Editing an antibody Fv against a Pseudonocardia ACT domain-containing protein

The target was an ACT domain-containing protein from Pseudonocardia.

Target sequence: MSITADRPTTFSFPTTSGGPADIAARMPRRHTVVTGDGIDGVMQLATALQTCGRTLREFSVDVREGVAYSSVTCTMSMTPAEADEFESRMLALPGVLAVDPY

Starting Fv, with VH and VL each numbered sequentially: VH: EVQLVESGGGLVQPGGSLRLSCAASGFYFQLFKMNWVRQAPGKGLEWVGEIRAELQSDTTHYAESVKGRFTISRDDSKNSLYLQMNSLKTEDTAVYYCARLRDPHVEISPDLTEDEPWGQGTTVTVSS VL: DIVMTQTPLSLSVTPGQPASISCKSSQSLVYSNGKTYLNWVLQKPGQSPQRLIYEVSNRDSGVPDRFSGSGSGTDFTLKISRVEAEDVGVYYCMQTLSPTTFGQGTKLEIK

The predicted pose of the binder on its target:
Amino acid sequence: MSITADRPTTFSFPTTSGGPADIAARMPRRHTVVTGDGIDGVMQLATALQTCGRTLREFSVDVREGVAYSSVTCTMSMTPAEADEFESRMLALPGVLAVDPY
Amino acid sequence: EVQLVESGGGLVQPGGSLRLSCAASGFYFQLFKMNWVRQAPGKGLEWVGEIRAELQSDTTHYAESVKGRFTISRDDSKNSLYLQMNSLKTEDTAVYYCARLRDPHVEISPDLTEDEPWGQGTTVTVSS
Amino acid sequence: DIVMTQTPLSLSVTPGQPASISCKSSQSLVYSNGKTYLNWVLQKPGQSPQRLIYEVSNRDSGVPDRFSGSGSGTDFTLKISRVEAEDVGVYYCMQTLSPTTFGQGTKLEIK
């Protein structure tokens, strides 16, 4: 019996996605994911990204003393459908405040 | 409690300058695009301009009627939005509101976007 | 800029009767994320504007269910099923694709 929710929440892309139109629109897409949980939130995001099954092309973290939020910026090759799913799943993670697609 | 409070309005002569401020509280100000909207006496609402969140490099856009004369800025450390108005004209006479309006370019948690706050407004009168 | 055209510009209604306000946009308000950025805003006499409806049909908290929004693409409607005295004010449709623009406003009065 689990009494508490798992602290880290994992994320993975659907294993199958899109038809030919989706594949044709695959390109590098950069996102900034904002968390209100400080370094704990950043580590949760990093864990989620580690398990997503895509190669990260860029990855950076901004955690600053005295700032109300922290952020993770990443770039992955995605279709529009995968980008929509990524944004939705990131926003569903505990402590995530915003997702900014560049 | 989410609040926006405008200040700095007043009487100014044509050609003059005025700086409006908007103090924000009760939300993560730096995540949001902020807007100035004005309303001339007896007229409808007119968007003046916007400044996007700091993550988007504080990009600004302006209504054509004010472009080149008005400058929007923000200071996220003070939760403050500013409107610098130069070369004022009589047609700039209005109540000026600051507002947090939806930005389609940023996906913000629904819990943080439930309200769409507007300030109470500050009156600018441009008259000889 | 996206032009927002409201009709009618003035509406005088007997209490308890329905009211309907139309808003047309000069181009689609559907953004690439599938959402439609059309809002309805009410300005009551002597007050600041306040949002009633977002994303075409979603009522904000505290907005009575006699208010409903509908439409798609470029044609939108706000309906009040039974107008009450407290509904007096000016109603604006507003789109928030950049740059934000407003309709001309519809003044609702009680007969």

All structures and effects on binding described here were predicted by computation, and none was measured in a laboratory.

The first variant carried VH V106I, in CDR-H3, where the valine touched target D100. Binding was predicted to improve, and this variant became the template, the design on which further edits were made. The isoleucine kept the contact with D100 and also reached A98 on the same target strand. Isoleucine is branched like valine but one carbon larger, so it probably filled more of the space against that strand without disturbing the loop.

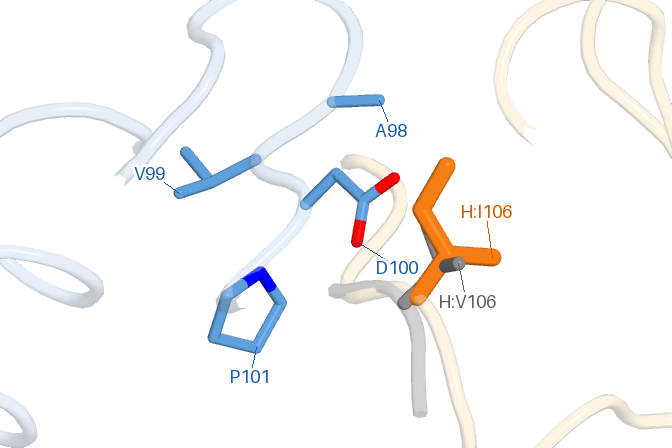
VH V106I is shown beside target A98, V99, D100 and P101, with the old side chain in gray, the new one in orange and target residues in blue. The close-ups each come from a single predicted structure, whose polar contacts are dashed; the text follows the consensus of the predictions, so the two can differ.

The edit VH L31P replaced a CDR-H1 leucine that lay against target Y69 and L97. After this edit, the Fv was predicted to hold the target far more loosely than the template did, and the leucine was kept. The variant could not be placed reliably on the target. Proline has less nonpolar reach than leucine and also constrains the backbone, so lost packing, a distorted loop or both may have been responsible.

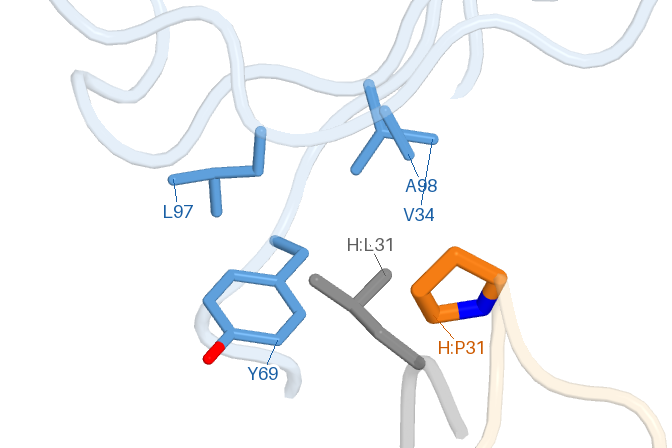
VH L31P is shown with target V34, Y69, L97 and A98.

The next variant was VH Y28M/Q30S/S109M. In CDR-H1, Y28 touched target A68 and L97, and Q30 touched target Y69. In CDR-H3, S109 rested against target L97, and their backbones shared a hydrogen bond. Predicted affinity decreased, and the edits were dropped. All of these contacts survived, and VH M109 additionally reached target L91, so the contacts did not explain the decline, nor could any single edit be blamed.

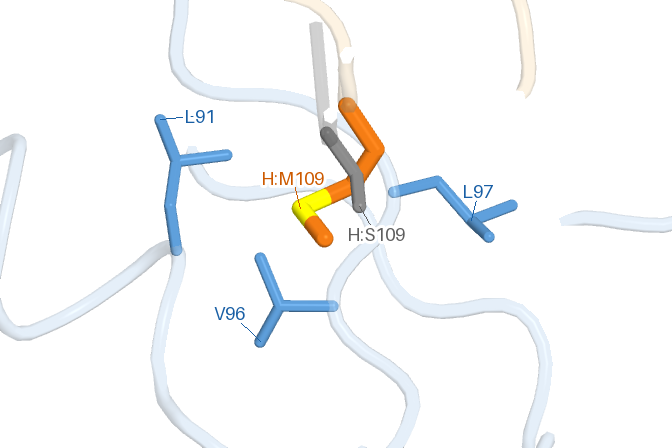
VH S109M is shown with target L91, V96 and L97.

VH E107D/S109N/L112G altered three CDR-H3 residues. E107 made a backbone hydrogen bond with target V99 while sitting near the like charge of target E87. S109 had its backbone bond to target L97, which L112 also touched. Introducing these edits sharply lowered computed binding, and the template stood. No dependable bound arrangement emerged. Glycine removed a nonpolar side chain and may have loosened the loop, but its effect could not be separated from those of the other edits.

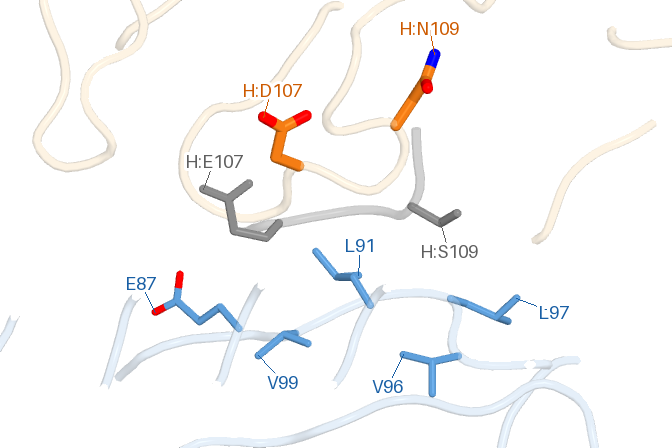
VH E107D and S109N are shown with target E87, L91, V96, L97 and V99, with the variant superimposed on the template's pose.

In CDR-H2, VH E54W replaced a glutamate that formed a salt bridge with target R64. The edit greatly weakened the predicted interaction and was discarded. The position of the Fv on the target became uncertain. Tryptophan is bulky and has no negative charge to pair with arginine, so loss of the salt bridge was a likely cause, perhaps together with crowding.

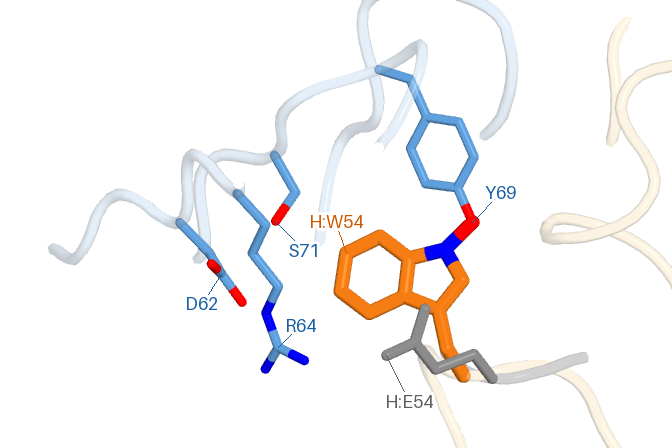
VH E54W is shown with target D62, R64, Y69 and S71.

VH I106N exchanged the isoleucine lying against target A98 and D100 for a polar residue. In the model, this left the Fv much worse at binding, so I106 stayed. No trustworthy complex was obtained. Together with the earlier gain from valine to isoleucine, the result suggested that this site rewarded nonpolar packing, even though one of its target neighbors was an aspartate.

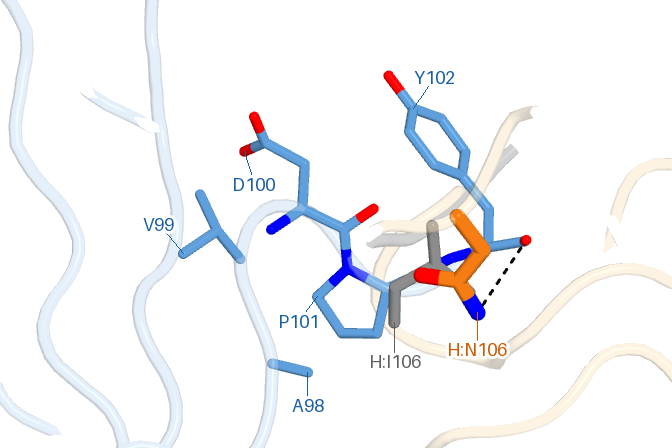
VH I106N is shown with target A98, V99, D100, P101 and Y102.

VH S109L changed only the serine that touched target L97 and bonded to its backbone. For this variant, predicted binding deteriorated, and the template was retained. The leucine preserved both interactions, and VH L31 gained a contact with target V34, so the contacts offered no clear reason. A hydrophobic neighbor on the target was evidently not enough to make leucine a good choice.

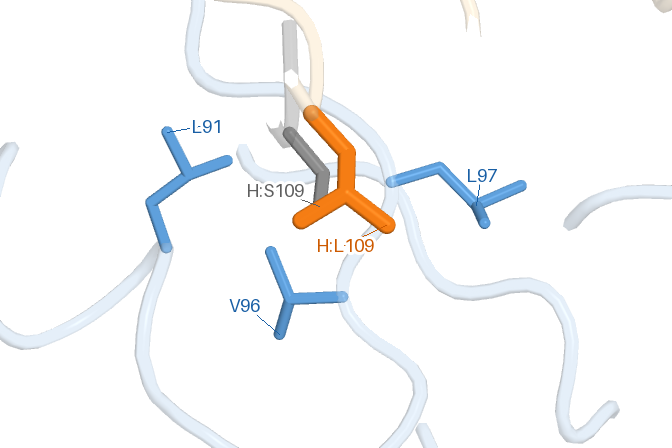
VH S109L is shown with target L91, V96 and L97.

VH L55Q replaced a CDR-H2 leucine that only grazed target T32, V34, Y69 and D100. After the edit, the modelled hold on the target was much looser than the template's, and the leucine remained. The model found no convincing placement for the variant. Light as its contacts were, the leucine may have covered a partly nonpolar patch where an amide would be costly to bury.

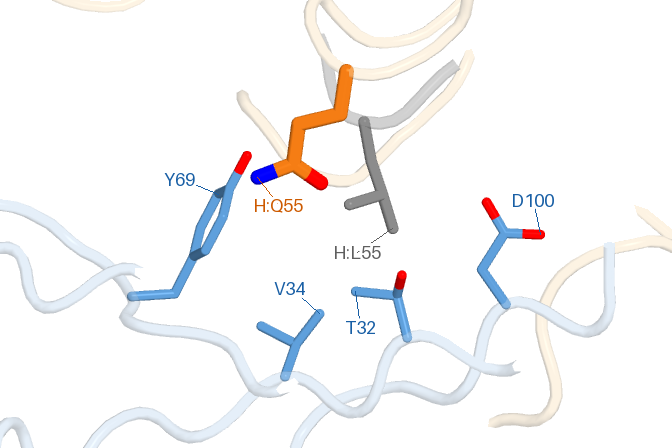
VH L55Q is shown with target T32, V34, Y69 and D100, with the variant superimposed on the template's pose.

VH E107L replaced the glutamate that sat near target E87 and made a backbone hydrogen bond with target V99. Affinity was predicted to increase, and this variant, carrying VH V106I/E107L, became the template. The leucine retained the backbone bond and settled its side chain against target E87, L91 and V99. It probably helped in two ways, by removing repulsion between negative charges and by adding nonpolar contact where the target's helix met its strand.

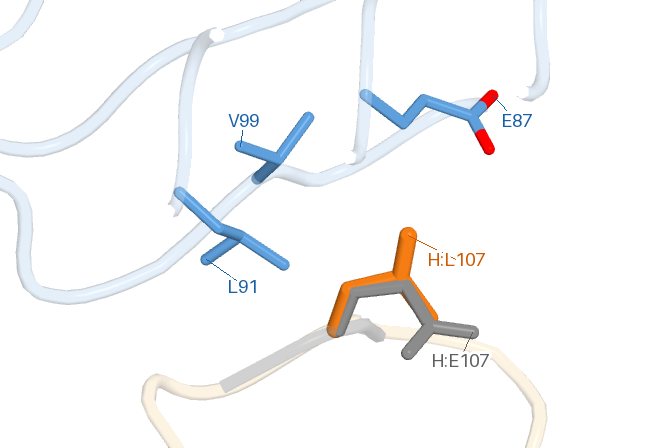
VH E107L is shown with target E87, L91 and V99.

VH Y28M was then made alone, at a tyrosine that touched target L97 in the new template. Introducing it left computed binding about the same, and the template did not change. Methionine touched L97 too, which suggested that a flexible nonpolar chain could serve here about as well as an aromatic ring.

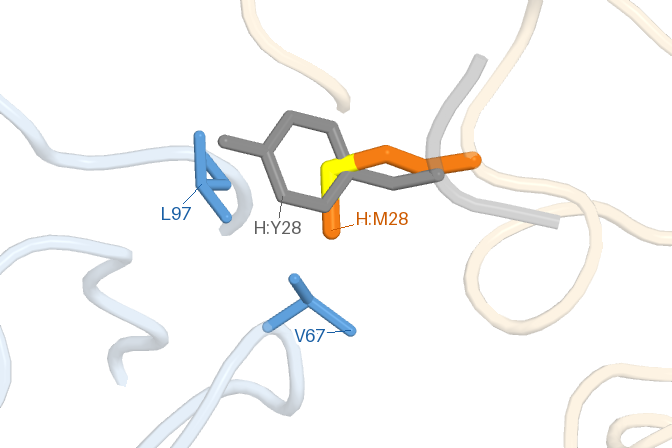
VH Y28M is shown with target V67 and L97.

VH L107Q replaced the leucine that contacted target E87, L91 and V99. The edit weakened the predicted interaction and was not kept. Glutamine maintained the backbone bond to V99 but lost the side-chain packing. Because glutamine is also uncharged, the comparison implied that leucine contributed through its nonpolar surface, beyond any relief of charge repulsion.

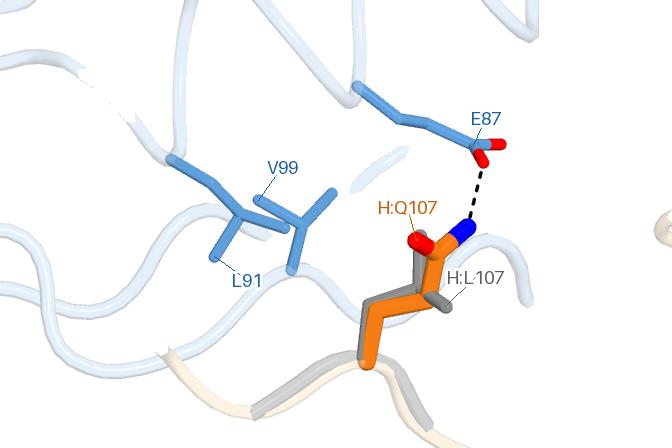
VH L107Q is shown with target E87, L91 and V99.

VH L31I/S109R/L112W changed three residues that all touched target L97, with L31 also meeting target Y69. In the model, the variant appeared worse at binding, and it was set aside. VH I31 now met target T32 and V34, VH R109 kept the contact and backbone bond with L97, and VH W112 touched Y69 and L97. The Fv also shifted. VH Y28 left L97 to form hydrogen bonds with target D62 and S71, VH Q30 lost Y69, and the salt bridge from VH E54 to target R64 broke. The new contacts apparently did not repay those lost, although which edit drove the shift was unresolved.

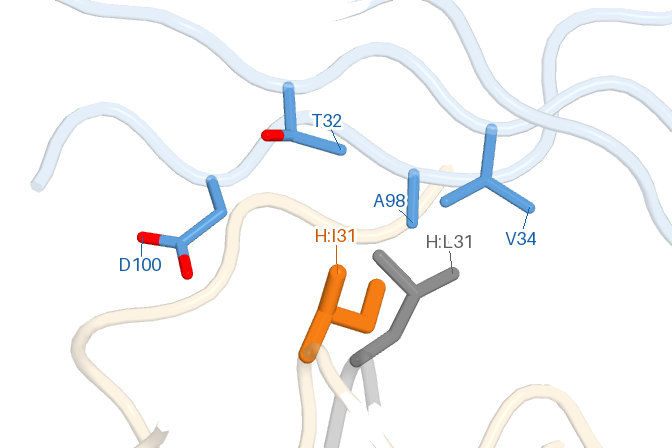
VH L31I is shown with target T32, V34, A98 and D100, with the template superimposed on the variant's pose.

VH L55H revisited the CDR-H2 leucine, which in this template lay against target T32 and D100. Binding was predicted to deteriorate, so L55 was retained. The histidine touched target Y102 instead, while VH L31 picked up target V34. Both glutamine and histidine had now fared worse than leucine, consistent with a preference for a nonpolar side chain at this position.

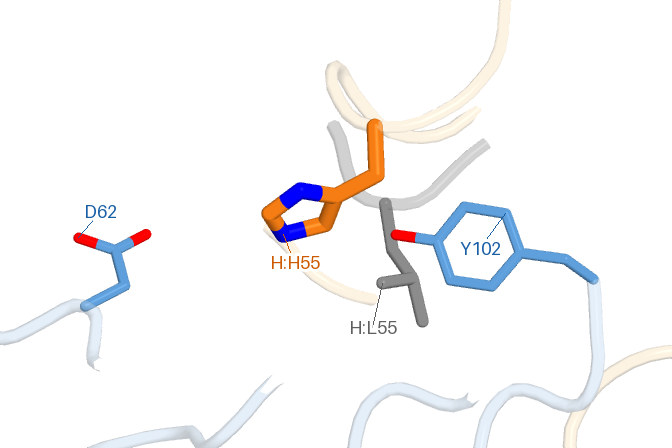
VH L55H is shown with target D62 and Y102, with the template superimposed on the variant's pose.

VH E54K/I106V/S109G altered the glutamate paired with target R64, the isoleucine against target A98 and D100, and the serine at target L97. After these edits, the Fv was expected to hold the target far more loosely than the template did, and none was adopted. VH K54 found no stable partner, V106 lacked the contact with target A98, and G109 kept only the backbone bond. The Fv shifted as well: VH Q30 and L31 lost target Y69, VH Y28 moved from target L97 to V34 and Y69, and VH L31 gained V34. Placing a positive charge near R64 was a plausible cause, and valine had already fared worse than isoleucine at VH 106, but the share of each edit was unknown.

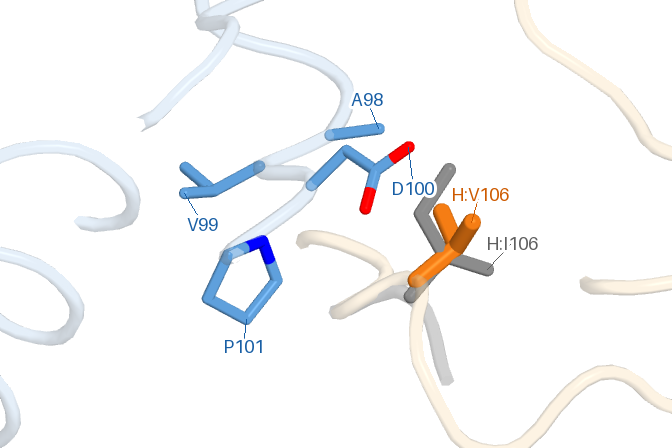
VH I106V is shown with target A98, V99, D100 and P101.

VH Y28M/S109R/D115F combined edits at two residues touching target L97 with one at an aspartate that had no consistent target contact. Predicted affinity increased, and all three edits entered the template. VH M28 touched target A68 and L97, VH R109 retained the contact and backbone bond with L97, and VH F115 made no lasting contact with the target. Elsewhere, VH L107 lost its contact with target L91. These small changes did not explain the gain. Since Y28M alone had been neutral, the benefit probably involved S109R, D115F or an interplay among the edits.

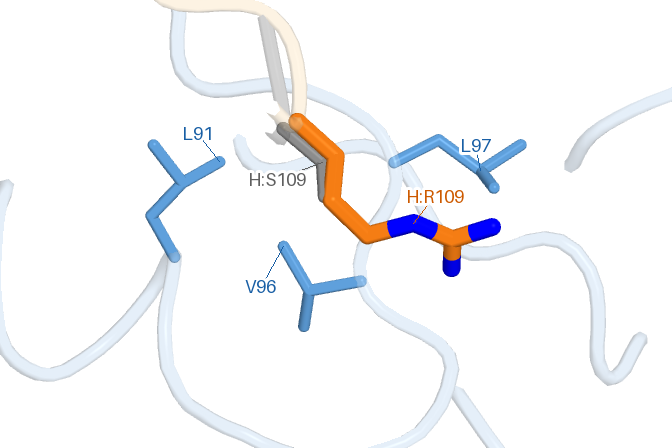
VH S109R is shown with target L91, V96 and L97.

This variant was the best design overall, carrying VH Y28M/V106I/E107L/S109R/D115F with VL unchanged. It was predicted to bind far better than the starting Fv, and its interface was modelled with confidence.

Final Fv: VH: EVQLVESGGGLVQPGGSLRLSCAASGFMFQLFKMNWVRQAPGKGLEWVGEIRAELQSDTTHYAESVKGRFTISRDDSKNSLYLQMNSLKTEDTAVYYCARLRDPHILIRPDLTEFEPWGQGTTVTVSS VL: DIVMTQTPLSLSVTPGQPASISCKSSQSLVYSNGKTYLNWVLQKPGQSPQRLIYEVSNRDSGVPDRFSGSGSGTDFTLKISRVEAEDVGVYYCMQTLSPTTFGQGTKLEIK

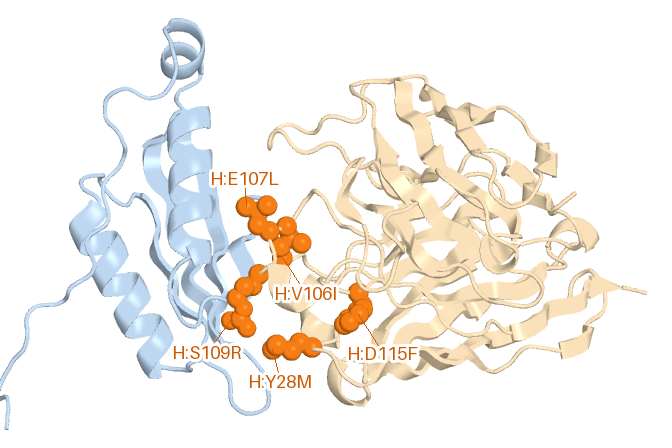
The whole final complex is shown with the target in pale blue, the Fv in pale orange and the side chains that differ from the start as orange spheres.

Taken together, the predictions favored a VH interface in which CDR-H3 ran along the target strand from L97 to D100, with backbone hydrogen bonds from VH 107 to target V99 and from VH 109 to target L97. The clearest gains came from aliphatic side chains along this stretch: isoleucine at VH 106 against target A98 and D100, and leucine at VH 107 against target E87 and V99. At VH 109, serine served better than leucine, while arginine was supported only in combination, as was phenylalanine at VH 115.

Around this core, the predictions favored keeping the negative charge of VH E54 opposite target R64, VH L55 near target T32 and D100, and VH L31 against target Y69 and L97. VH 28 accepted either tyrosine or methionine. VH Q30 and L112 remained against target Y69 and L97, respectively, although neither was edited alone. The choices they disfavored were polar side chains at VH 55, 106 and 107, a negative charge beside target E87, proline at VH 31, and edits that gave up the salt bridge with target R64.